# Tuning a minibinder against ribosomal protein uL6

The target is bacterial uL6, a protein of the large ribosomal subunit.

Target sequence: MSRIGKKAIEIPQGVEVSVENGQFIVKGRLGEMKRDYPARMLSVKVEDNKVFVSPVSKTEQTGVFWGTFRSHFNNMIQGVSKGWQKSLELVGVGYRAEVQGNDLVLTVGYSHPVKVTAPEGITFKVEKSIITVSGANKESVGDVSDKVRSIRPPEPYKGKGIKYIDEEVRRKAGKAAKTQTA

The site spans two target helices and neighbouring strands and loops, mixing aromatic side chains with charged ones. The binder is a 72-residue helical miniprotein.

Starting binder: SLRAEYDEHMRAIGARIRALARRQASLQERHAHAGGGERHRLERLLRRVFGQLLDSFWRNFRFQEDIRARAQ

All structures and binding effects here are predicted by computation, and none is measured. Each mutant is made from, and compared with, the best binder so far, called the incumbent.

## I17L/G37N

Q: Binder Ile17 rests on target Val64, while binder Gly37 grazes target Asp166, Glu167 and Glu168. What does I17L/G37N do?

A: The pair is predicted to be deleterious. Leu17 lies against target Gln61 instead, and Asn37 meets target Glu167. Losing the nonpolar Val64 contact may matter, but either mutation could be responsible.

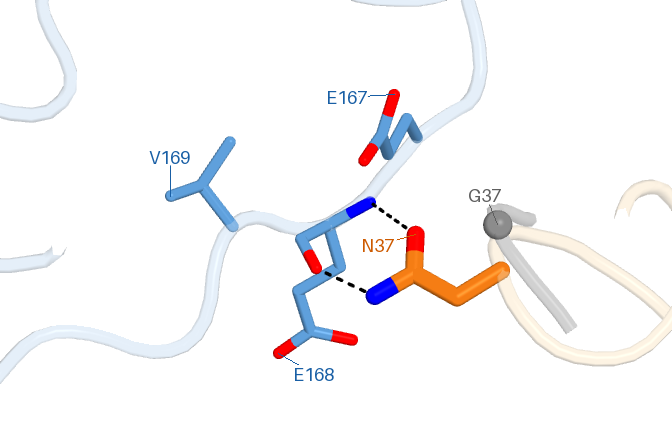
G37N near target Glu167, Glu168 and Val169, with the old side chain gray, the new one orange and target residues blue. The close-ups each come from a single predicted structure, whose polar contacts are dashed; the description keeps to bonds found in a majority of the models.

## I17Q

Q: How does I17Q fare, putting an amide where binder Ile17 touches target Val64?

A: It is predicted to be neutral. Gln17 hydrogen-bonds to target Gln61 and touches target Phe65, while binder Phe57 shifts toward target Pro38 and Met41. The gains and losses may cancel.

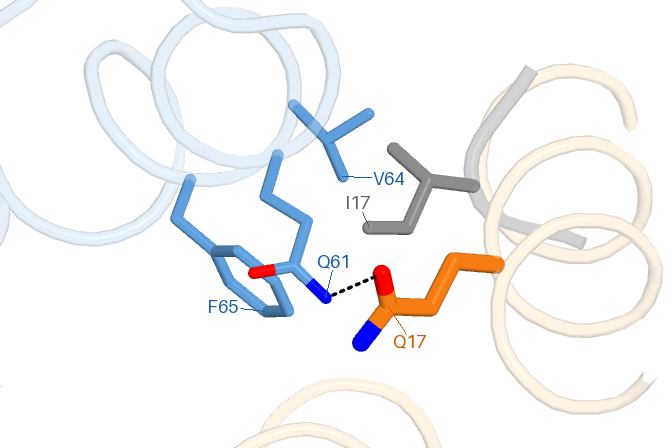
I17Q with target Gln61, Val64 and Phe65.

## F50W/F61Y

Q: Binder Phe50 lies on target Thr68 and His72, and binder Phe61 on target Pro38, Arg40 and Met41. What follows from F50W/F61Y?

A: The predicted effect is neutral. Trp50 additionally reaches target Phe69, whereas Tyr61 loses Met41. Both positions stay aromatic, which probably preserves most of the packing.

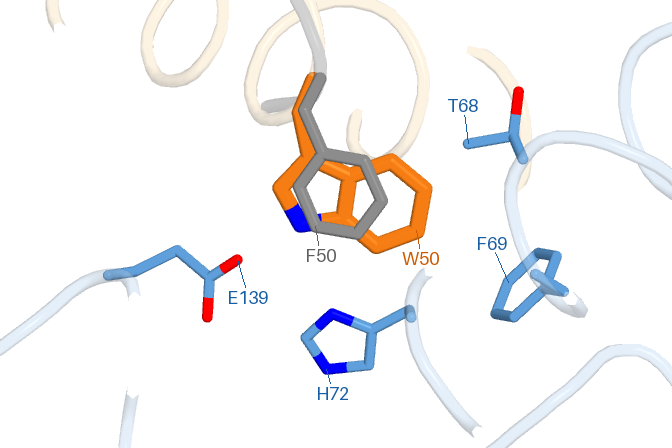
F50W with target Thr68, Phe69, His72 and Glu139.

## R68Q

Q: Binder Arg68 leans against target Arg40, placing two positive charges together. What does R68Q change?

A: This mutation is predicted to be neutral. Gln68 makes no lasting target contact, so any relief from repulsion seems small or is offset by lost packing.

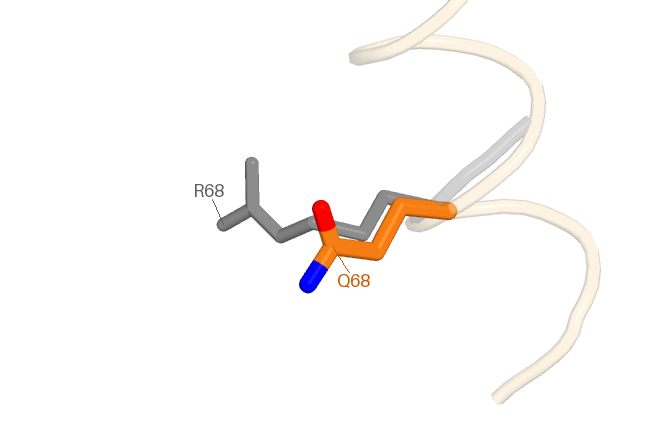
R68Q, with the old binder overlaid on the new pose and no target residue near enough to draw.

## M10E/F61Y

Q: Binder Met10 only brushes target Gln61, and binder Phe61 covers target Pro38, Arg40 and Met41. How does M10E/F61Y compare?

A: Neutral is the prediction. Glu10 remains peripheral, Tyr61 keeps only Pro38, and binder Ile17 picks up target Gln61. Some loosening around binder position 61 appears tolerable.

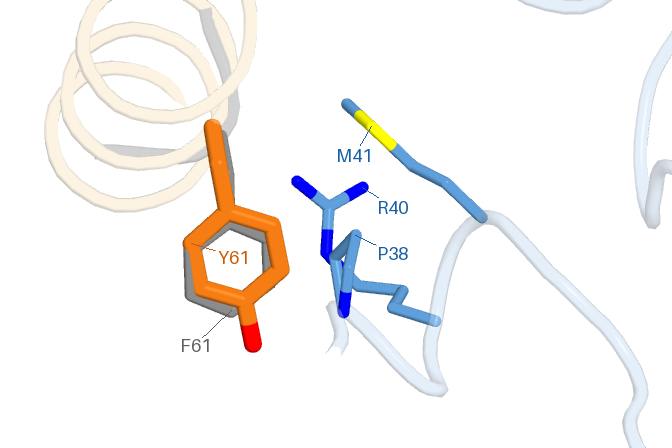
F61Y with target Pro38, Arg40 and Met41.

## I13T/G36H

Q: Binder Ile13 has no persistent target contact, and Gly36, in the binder's loop, skims target Asp166 and Glu167. What about I13T/G36H?

A: Together they are predicted to be deleterious. Thr13 still has no partner, His36 settles against target Asp166, and binder Phe61 loses target Arg40. The loop may need glycine's flexibility, or the helix may dislike threonine; this mutant cannot distinguish them.

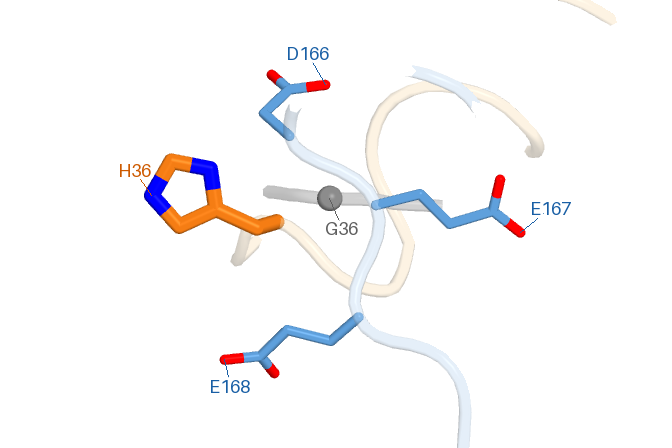
G36H with target Asp166, Glu167 and Glu168.

## F50Y

Q: F50Y adds a hydroxyl to the binder ring that sits on target Thr68 and His72. What is the effect?

A: The addition is predicted to be neutral. Tyr50 keeps both contacts, reaches target Glu139 and hydrogen-bonds to His72. That bond may only repay the cost of taking the hydroxyl out of water.

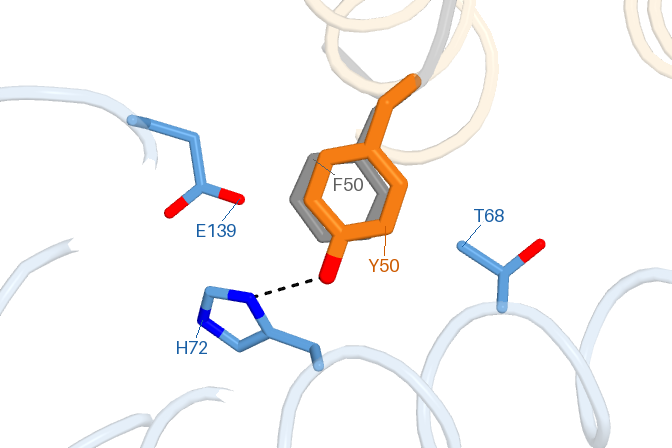
F50Y with target Thr68, His72 and Glu139.

## Q24Y/L53Y

Q: Binder Gln24 lightly touches target Thr68, as binder Leu53 does target Val64 and Thr68. How does Q24Y/L53Y perform?

A: The two tyrosines are jointly predicted to be deleterious. Both press on Thr68, and Tyr53 also meets target Phe65. Binder Phe57 leaves Val64 and Thr68, suggesting crowding, although a similar shift is tolerated in I17Q.

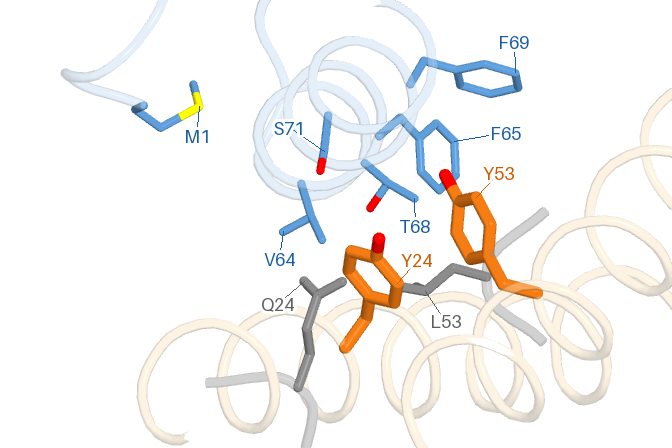
Q24Y/L53Y with target Val64, Phe65, Thr68, Phe69 and Ser71.

## R68Y

Q: What happens when R68Y replaces the binder arginine beside target Arg40 with an aromatic ring?

A: The swap is predicted to be neutral. Tyr68 hardly reaches Arg40. Since glutamine gives the same outcome, this position probably contributes little.

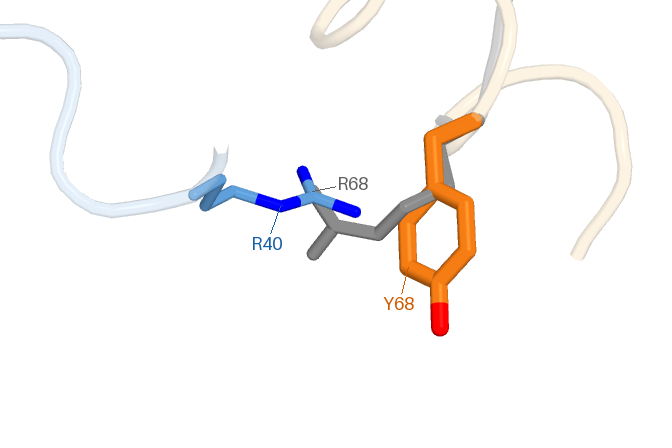
R68Y with target Arg40.

## R18K

Q: Binder Arg18 lies against target Glu60 and forms a salt bridge with it. What does R18K do?

A: The prediction is neutral, even though Lys18 holds no stable target contact. The bridge seems dispensable, perhaps because water competes well for such charges.

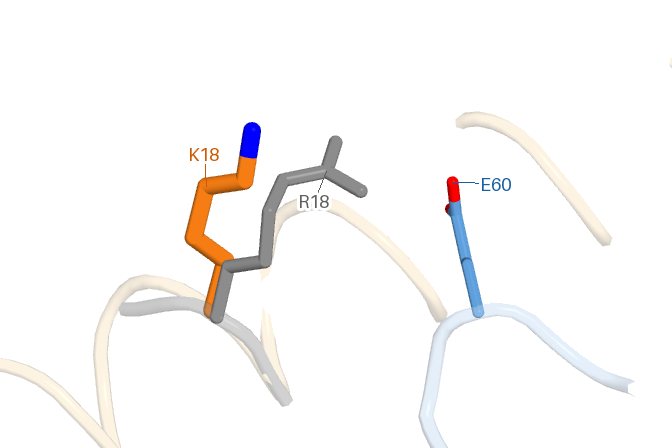
R18K with target Glu60.

## G37L/W58M

Q: Binder Gly37 just skirts target Asp166, Glu167 and Glu168, while binder Trp58 covers target Asp36, Tyr37 and Pro38. How does G37L/W58M fare?

A: This pair is predicted to be beneficial and becomes the incumbent. Leu37 nestles against target Arg149, Tyr164 and Glu167. Met58 keeps tryptophan's partners and adds target Phe69. Leucine may bury the carbon-rich parts of its neighbours, and flexible methionine may fit more closely, but neither is tested alone.

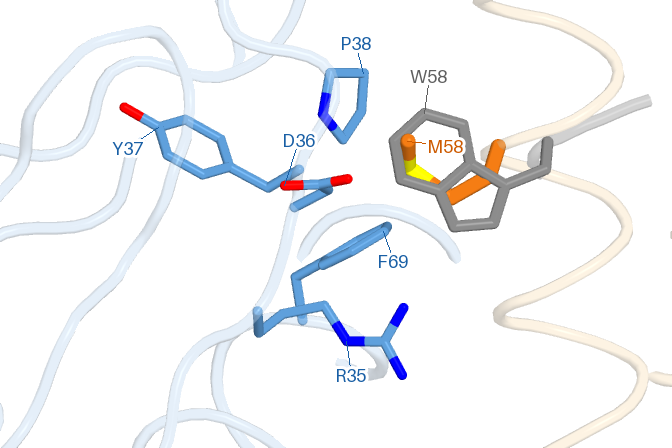
W58M with target Arg35, Asp36, Tyr37, Pro38 and Phe69.

## R18P/F57D

Q: Binder Arg18 pairs with target Glu60, and binder Phe57 sits among target Val64, Phe65, Thr68 and Phe69. What results from R18P/F57D?

A: The combination is predicted to be strongly deleterious, and the pose shifts. Pro18 loses the bridge. Asp57 forms one with target Arg40 but retains only Phe65 of the old partners. A charge probably suits this nonpolar patch poorly, and proline may also disrupt the binder's first helix.

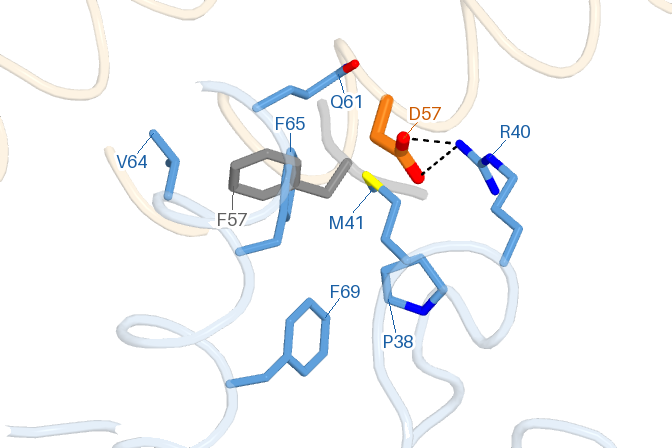
F57D with target Pro38, Arg40, Met41, Val64, Phe65 and Phe69.

## F50Y in the G37L/W58M background

Q: Binder Phe50 now touches target Ser71 as well as Thr68 and His72. How does F50Y behave here?

A: Again it is predicted to be neutral. Tyr50 trades Ser71 for target Glu139 and hydrogen-bonds to His72, including its backbone. The ring apparently matters more than the hydroxyl.

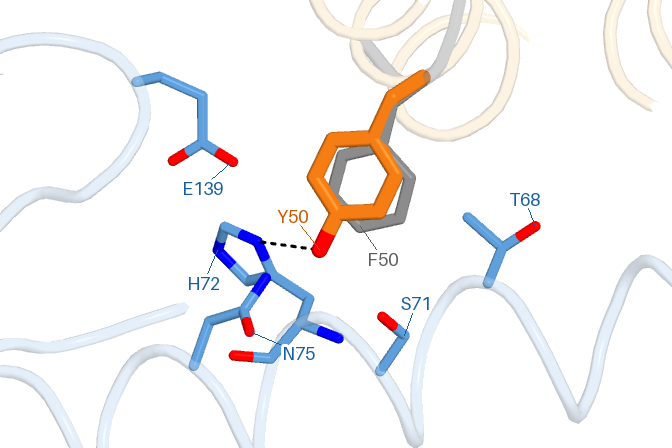
F50Y with target Thr68, Ser71, His72, Asn75 and Glu139.

## F57I

Q: F57I puts a branched nonpolar side chain where binder Phe57 meets target Val64, Phe65, Thr68 and Phe69. What is expected?

A: Isoleucine is predicted to be deleterious. It keeps three partners but loses Val64, as does binder Leu53, although binder Ile17 regains that contact. Hydrophobicity alone seems insufficient, and the broad, flat ring probably fills this patch better.

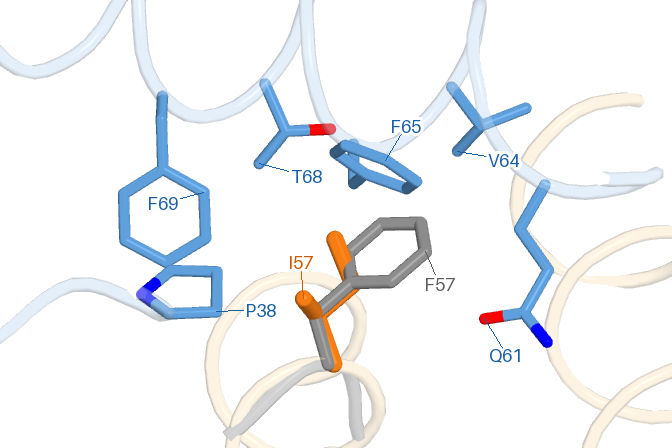
F57I with target Val64, Phe65, Thr68 and Phe69.

## R62S

Q: Binder Arg62 makes only glancing contact with target Asp36. What does R62S do?

A: Shortening it is predicted to be neutral. Ser62 has no regular target partner, and there was probably little to lose.

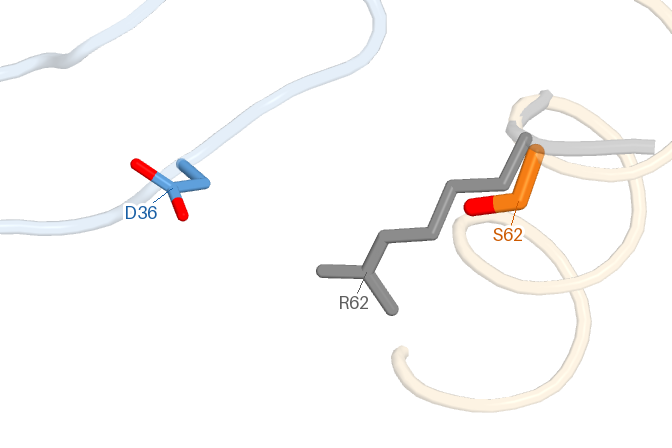
R62S with target Asp36.

## I13F

Q: Binder Ile13 makes no sustained contact with the target. How does I13F compare?

A: Phenylalanine is predicted to be beneficial, and this mutant becomes the incumbent. Phe13 reaches target Gln61, and binder Ile17 again rests on target Val64. The longer side chain likely spans a gap that isoleucine cannot, extending the first helix's interface.

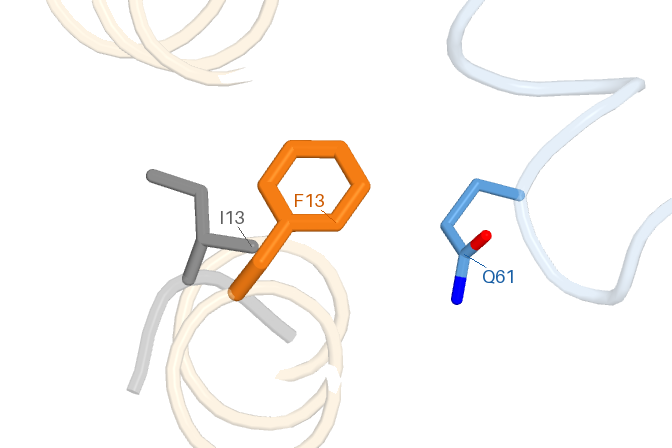
I13F with target Gln61.

## F61Y

Q: Binder Phe61 contacts target Pro38, Arg40 and Met41. What does F61Y do on its own?

A: Alone, it is predicted to be neutral. Tyr61 keeps all three partners and hydrogen-bonds to the Arg40 backbone. As at binder position 50, the bond may merely replace one to water.

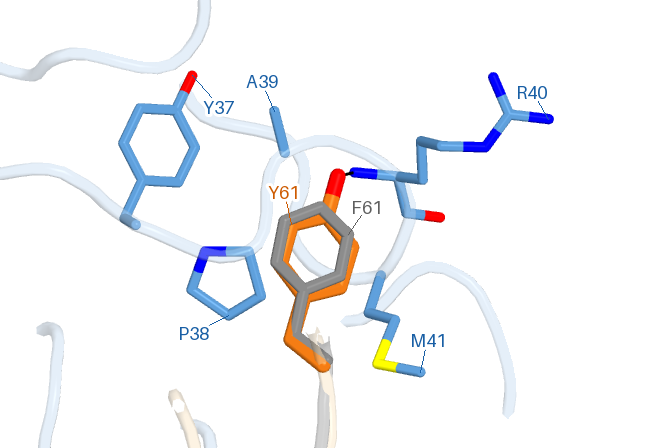
F61Y with target Pro38, Arg40 and Met41.

## L54M/F57E

Q: Binder Leu54 touches target Thr68, Phe69 and His72, while binder Phe57 contacts target Val64, Phe65, Thr68 and Phe69. What does L54M/F57E bring?

A: This mutant is predicted to be deleterious, with a shifted pose. Met54 keeps only Phe69. Glu57 lies against target Pro38, Met41 and Phe65 and forms a salt bridge with target Arg40. Losing the ring is a plausible cause, consistent with F57I, though L54M may contribute.

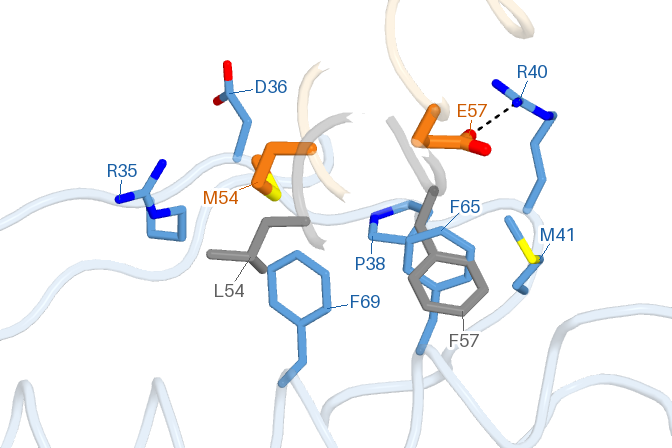
L54M/F57E with target Pro38, Arg40, Met41, Phe65 and Phe69.

## What uL6 wants from a binder

The best design is I13F/G37L/W58M, which is predicted to be strongly beneficial relative to the start and has a confidently modelled interface.

Final binder: SLRAEYDEHMRAFGARIRALARRQASLQERHAHAGGLERHRLERLLRRVFGQLLDSFMRNFRFQEDIRARAQ

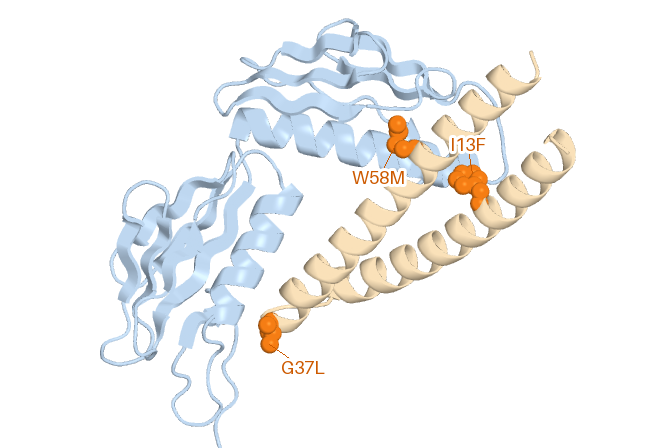
The final complex, with the target pale blue, the binder pale orange and side chains that differ from the start as orange spheres.

The predictions favor a nonpolar face on the binder's second helix. Phe57 covers target Val64, Phe65, Thr68 and Phe69, flanked by binder Leu54 and Met58. Binder positions 50 and 61 accept phenylalanine or tyrosine, against target His72 and Pro38 respectively. At the edges, binder Phe13 is favored against target Gln61, and binder Leu37, tested only with Met58, against target Arg149 and Tyr164.

The model also retains polar contacts from binder His40 and Glu43 to target Lys86, binder Arg47 to target Asp143 and Asp146, and binder Glu65 to target Arg40, though no mutant tests them. The substitutions tried singly at binder positions 18, 62 and 68 make little difference.

Above all, the predictions argue against replacing Phe57 with a smaller or acidic side chain. Proline at binder position 18, histidine at 36 and tyrosines at 24 and 53 also warrant caution, though each appears only in a double mutant. Throughout, added nonpolar packing is favored when it preserves the existing fit, while extra hydrogen bonds and salt bridges bring no predicted gain.